Q: The target is tRNA pseudouridine synthase C from Pseudomonadota.

Target sequence: MELDFIYEDEHLVAINKPSGLLVHRSEIDRHETAFALQLVRNQLGQRVYPVHRLDKPTSGVLVFARQPETASLVVEQWRQRDVEKHYLAIVRGYMPEFTHLDYAMSPPVDKYAKHERIKPPQEAITDFTSLAQVEIPVAIDKYPQSRYSLIDCRPHTGRKHQIRRHLKHLSHPIIGDARYGKGRHSRYFRDYMDAPRLLLHAWSLEMNHPYTGELLTLIARPDRIMRQLFDRFEWNLALPESLQSELQHPPHPSMDAFLLPPELRNPEKP

Starting minibinder: SLKEAVLKELRAIKEQVLGLDESDSEDKFGLARLAEKLLDTAQQIAKDAGLDEDEEVKNVVLDVLELFDMTFFKAHGIEEDN

Modelled complex:
Amino acid sequence: MELDFIYEDEHLVAINKPSGLLVHRSEIDRHETAFALQLVRNQLGQRVYPVHRLDKPTSGVLVFARQPETASLVVEQWRQRDVEKHYLAIVRGYMPEFTHLDYAMSPPVDKYAKHERIKPPQEAITDFTSLAQVEIPVAIDKYPQSRYSLIDCRPHTGRKHQIRRHLKHLSHPIIGDARYGKGRHSRYFRDYMDAPRLLLHAWSLEMNHPYTGELLTLIARPDRIMRQLFDRFEWNLALPESLQSELQHPPHPSMDAFLLPPELRNPEKP
Amino acid sequence: SLKEAVLKELRAIKEQVLGLDESDSEDKFGLARLAEKLLDTAQQIAKDAGLDEDEEVKNVVLDVLELFDMTFFKAHGIEEDN
């Protein structure tokens, strides 16, 4: 697997992490043989050090330091909240134009613990901006049509699964989220929209260079799966301006192209 | 055999790094730095023996690398955030 390097200097490297790639090897995913840390080390021929993580199914900007002292400087920016991060999500339903969610959360429970000790909730803050909406004429659950939104997500804190859990809390789960999402909508996107993934992408990360002090703005383009959804839903002009460069004029996808699965034609079964 | 001696030594290094990962020490950066030196030693042992591409030796070195990464995550407070 060849990684997409989006930035490199003598201190830092950034990639566009593909969906489904682990950042590091873990006991829970022992059957996995590939992970981003090892692939970056192999392609560069040198050791790199993590400074943040993305979930396995999340795609987008992932930064590494080329020295351990550099990693310490970069991680301190995360502690100080001096890093600005933006994600694109495709969610179930329509969200308001803007939502500021300040909703504290505890870490997920460790499945190997013999008794569950609930840690106190930690501060978790995410801003959501609705960029575009679509209604498709498909009865996936009990309604005759299905609605989705394109959301720009700006987390101010970095709690485990924060965006995914915050969107579930708002009753707008991300499509393709196996843990927090709605299975019927995720299966429809997998089977009929060629989108078998979590539709969450870290498209922008802004940080200060640890030595020059210059502002680094790192942009990761959405993958083919997300781009073809943007084409189908006619969302390309609603994307952040940084992502609109190199867009082709997409063919207009017909709403008639949405297939109704046979099981969803029964009005008594959502 | 050479391979058996190398594997014994690499497994001892793996246990040392595991101990660092499980330590309650307050000097987490010091533990990560020691874990890195142990990883360097493991990689050098495998290379010097000409066994760095042997699958069994390579897998033990990868286990040491995983434990080092975990120690580094702990030292820097790196958590999954999405």

A: All structures and binding effects here are computed predictions, not measurements.

Q: The first step is E66->K, in binder helix 3. The glutamate forms a salt bridge with target R25 but lies near target E27. What happens?

A: The change is predicted to be neutral, so the starting design remains the template. Lysine rests against target R25 and F35, perhaps trading repulsion from E27 for repulsion from R25.

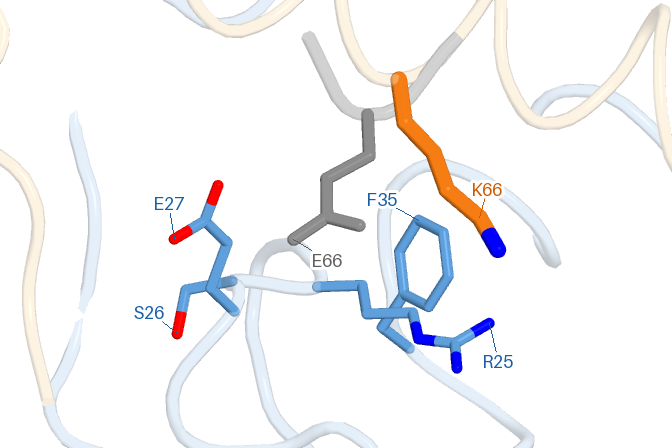
E66->K near target R25, E27 and F35, with the old side chain gray, the new one orange and target residues blue. The close-ups each come from a single predicted structure, whose polar contacts are dashed; only those that persist from model to model count as bonds in the text.

Q: What about D81->E, in the binder's terminal loop, where aspartate pairs with target K85?

A: Predicted binding is stronger, and E81 enters the template. It keeps the salt bridge, hydrogen-bonds to target W78 and touches target G158, probably thanks to its longer reach.

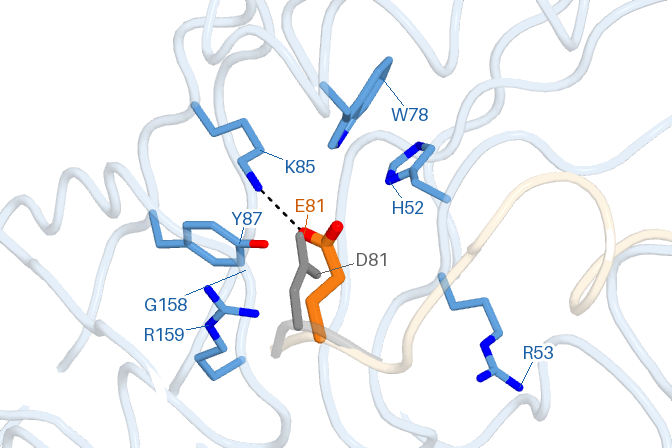
D81->E with target W78, K85 and G158.

Q: Binder L65, in helix 3, lies against target R41. How does L65->D fare?

A: It is predicted to be strongly deleterious, so leucine stays. No reliable bound structure emerges to explain why. Aspartate may give up leucine's contact while being too short to pair well in return.

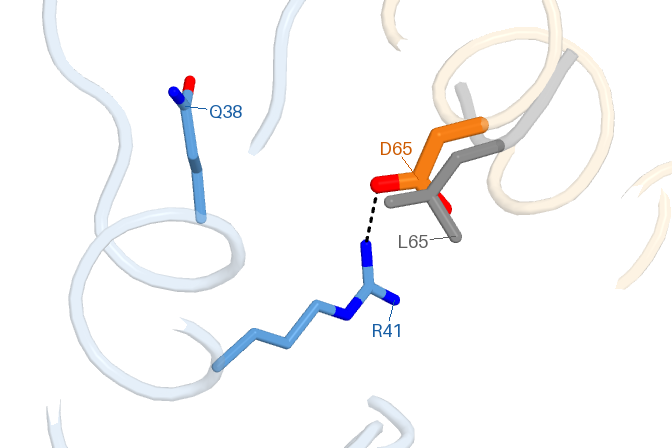
L65->D beside target Q38 and R41.

Q: And L65->E, replacing that same leucine beside target R41?

A: This is predicted to strengthen binding and is carried forward. Glutamate forms a salt bridge with R41 and a hydrogen bond with target Q38. Elsewhere, binder D63 gains a bridge to target R25, while binder E80 loses those to target R53 and K160. One more carbon than aspartate likely puts the charge within reach of its partners.

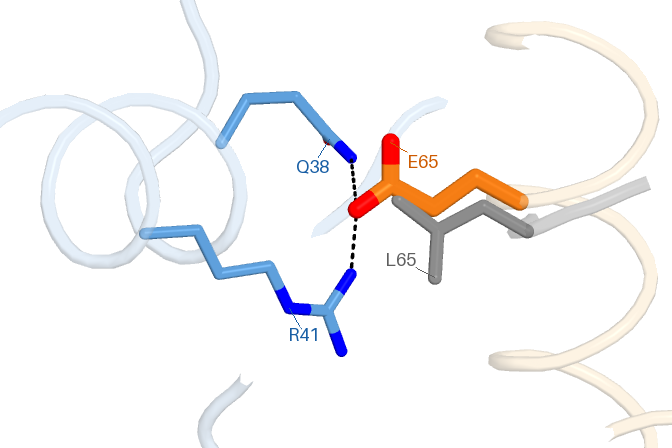
L65->E beside target Q38 and R41.

Q: In binder helix 2, L39 leans on target R47. What does L39->N do?

A: It gives a poorer predicted binder, and the template keeps L39. Asparagine only grazes R47, and binder Q43 loses its hydrogen bond to that arginine. Leucine's nonpolar bulk may hold R47 in place for its polar partners.

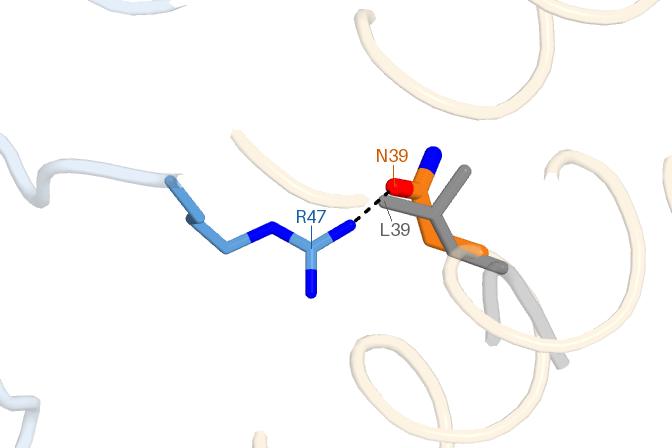
L39->N next to target R47.

Q: Binder E36, on the same helix, touches target R47 and Y49, with a salt bridge to the first and a hydrogen bond to the second. What follows from E36->V?

A: Predicted binding is much weaker, so E36 remains. The complex cannot be modelled with confidence, but valine can form neither polar link, which plausibly accounts for the loss.

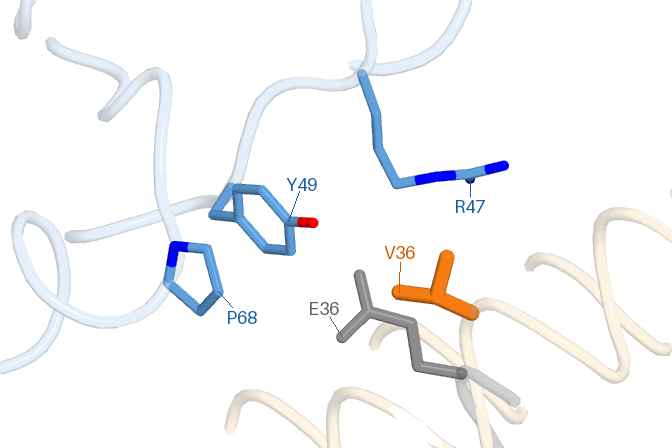
E36->V with target R47, Y49 and P68.

Q: Binder D40, also in helix 2, makes its own salt bridge to target R47. How about D40->Y?

A: That is predicted to weaken binding greatly and is dropped. The binder's placement is too uncertain to read contacts from. Losing the charge, adding a bulky ring, or both could be responsible.

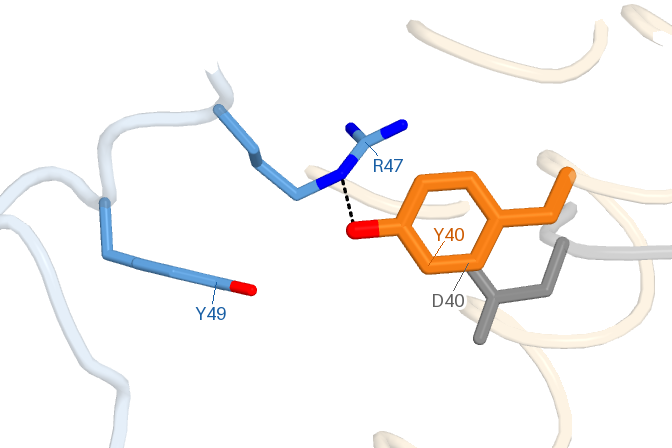
D40->Y near target R47 and Y49.

Q: The next step is E66->S, replacing the binder glutamate that touches and pairs with target R25. What is the result?

A: It is predicted to be beneficial, and S66 joins the template. Serine touches R25 without a salt bridge, and binder E80 regains contact with target K160. Since reversing the charge is neutral, small size may matter more than charge here.

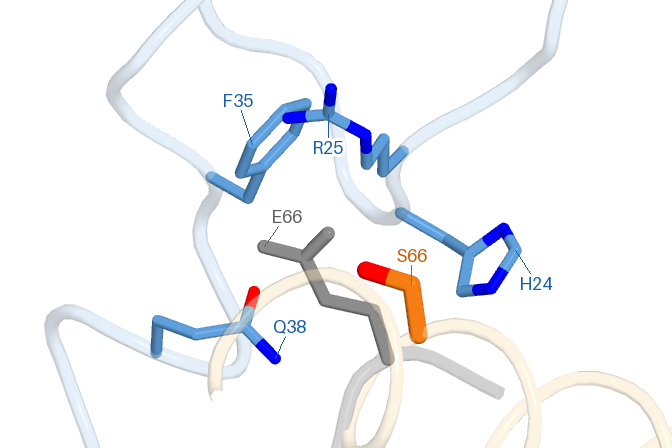
E66->S among target H24, R25, F35 and Q38.

Q: Binder F72, in helix 3, nestles against target Y49, P50, P68 and A71. What does F72->W bring?

A: Predicted binding is about the same, so F72 stays. Tryptophan keeps those neighbors and hydrogen-bonds to the P50 backbone, while binder H76 loses its packing against target S72. The patch seems to accept either aromatic ring.

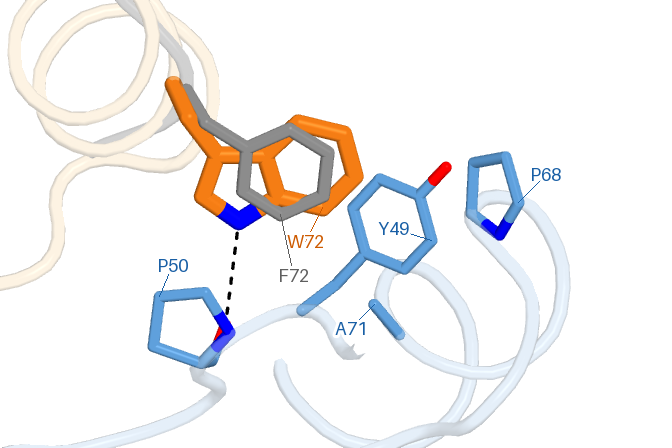
F72->W with target Y49, P50, P68 and A71.

Q: Its neighbor in the binder, F73, contacts target H24, P50 and R53. And with F73->M?

A: The variant is a better predicted binder and becomes the template. Methionine meets the same residues, so the contacts alone do not explain the gain. Its flexible chain may fit more comfortably than a rigid ring.

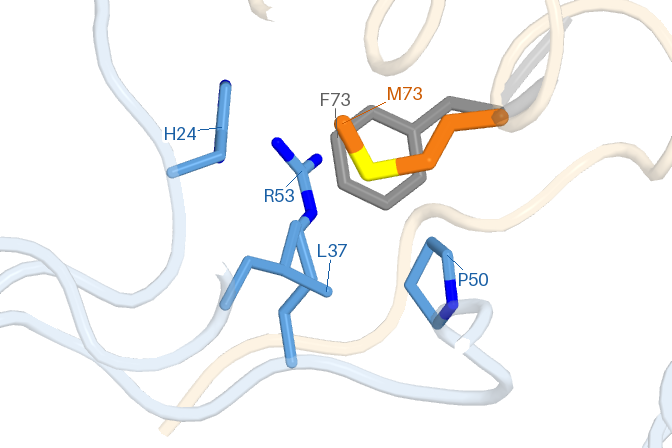
F73->M with target H24, P50 and R53.

Q: Binder E36 still bridges to target R47 and hydrogen-bonds to target Y49. How does E36->W compare?

A: It is a far poorer predicted binder, and the template is unchanged. Tryptophan lies against both residues but makes neither polar link, and binder L62 and E65 lose contact with target Q38. Together with valine, this suggests that nonpolar contact cannot replace the carboxylate.

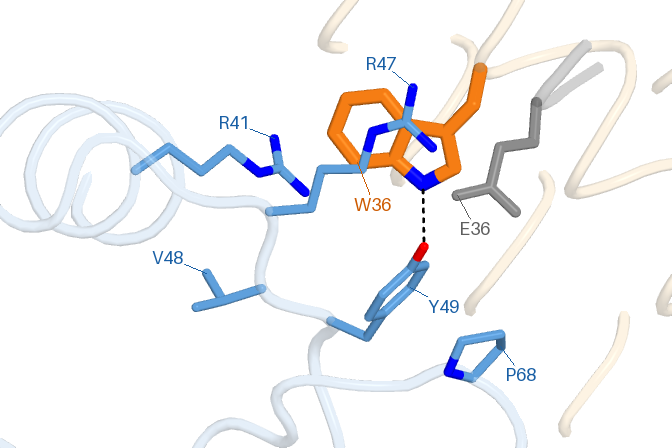
E36->W near target R47 and Y49.

Q: In helix 3, binder H76 hydrogen-bonds to target S72 and touches target V75, while its backbone bonds to target R79. What about H76->L?

A: The predicted effect is neutral, and histidine is retained. Leucine contacts target A71 and V75 and preserves the backbone bond. Added nonpolar contact may offset the lost link to S72.

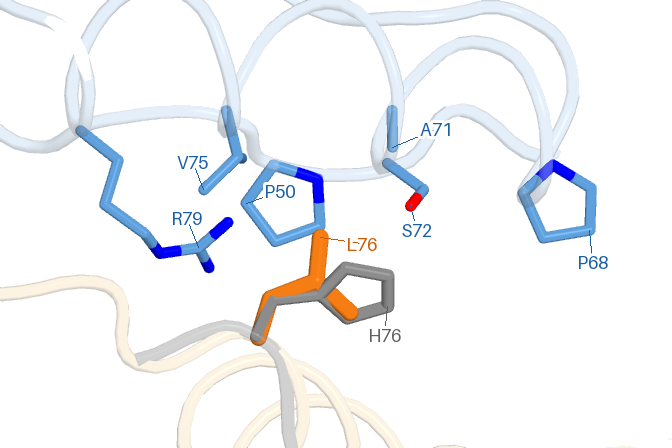
H76->L with target A71, S72, V75 and R79.

Q: D40->E lengthens the binder acid that pairs with target R47. What happens?

A: Predicted binding is weaker, so D40 stays. The salt bridge persists, leaving no clear explanation in the contacts. Possibly the shorter aspartate meets R47 with less strain.

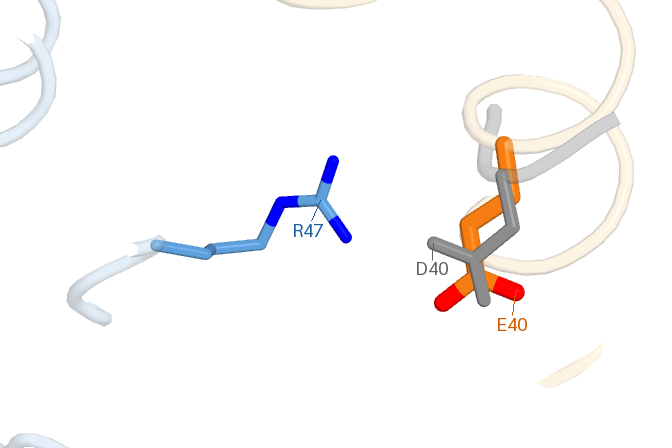
D40->E beside target R47.

Q: Binder S66 rests against target R25. How does S66->T do?

A: It makes little difference to predicted binding, and the template keeps serine. Threonine holds the contact and adds a hydrogen bond to R25. Either small hydroxyl side chain appears to serve.

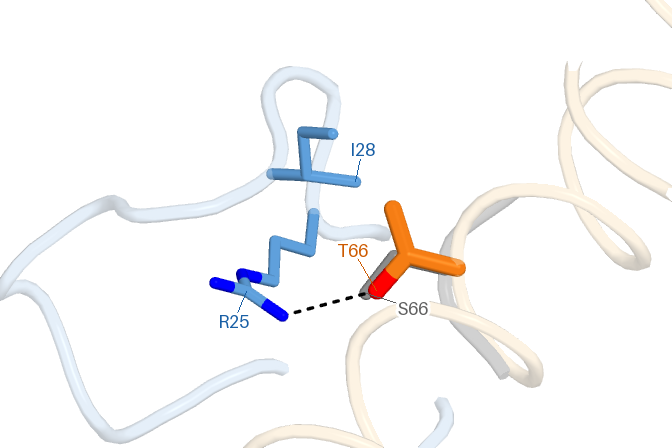
S66->T near target R25 and I28.

Q: In the terminal loop, binder I78 sits against target V51, H52 and V75. What comes of I78->Y?

A: It is predicted to be deleterious and is not kept. Tyrosine touches the same residues, but nearby links shift: binder E79 and E80 gain hydrogen bonds to target G158, while binder E81 loses its backbone bond to target H161. The larger ring may push the loop into a less favorable arrangement.

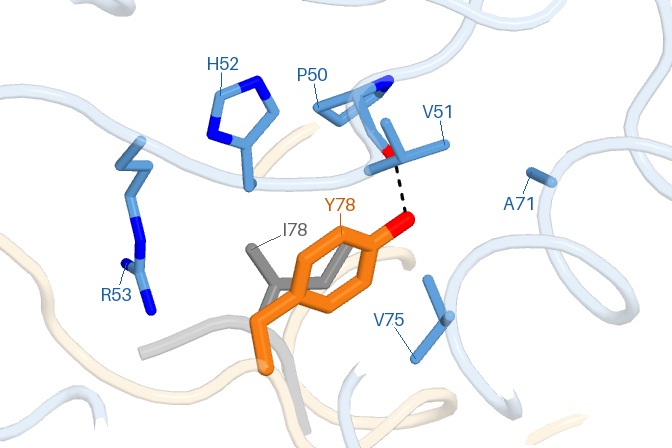
I78->Y with target V51, H52 and V75.

Q: Which design is best overall?

A: The template carrying L65->E, E66->S, F73->M and D81->E. It is a far better predicted binder than the start, with a confidently modelled interface.

Its sequence: SLKEAVLKELRAIKEQVLGLDESDSEDKFGLARLAEKLLDTAQQIAKDAGLDEDEEVKNVVLDVESLFDMTFMKAHGIEEEN

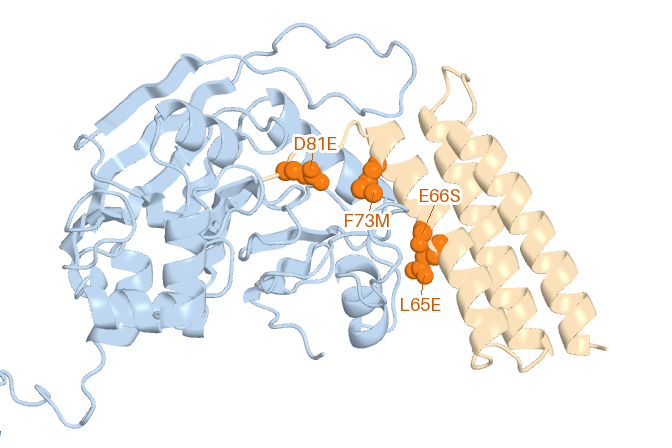
The final complex, with the target pale blue, the binder pale orange and side chains that differ from the start as orange spheres.

Q: What does this target want from a binder?

A: The predictions favor acids of the appropriate length facing the target's R47 and R41. Binder E36 and D40 pair with R47, supported by nonpolar L39, while binder E65 reaches R41 and target Q38. In the binder's loop, glutamate is favored over aspartate at 81, although only its backbone contact remains in the final model.

Around target P50 and V75, they favor hydrophobic binder side chains: either tested aromatic at 72, methionine at 73 and isoleucine at 78. Binder position 76 accepts histidine or leucine, and 66, beside target R25, does best with serine or threonine.

They argue against hydrophobic replacements at binder position 36, asparagine at 39, longer or bulkier residues at 40, aspartate at 65 and tyrosine at 78.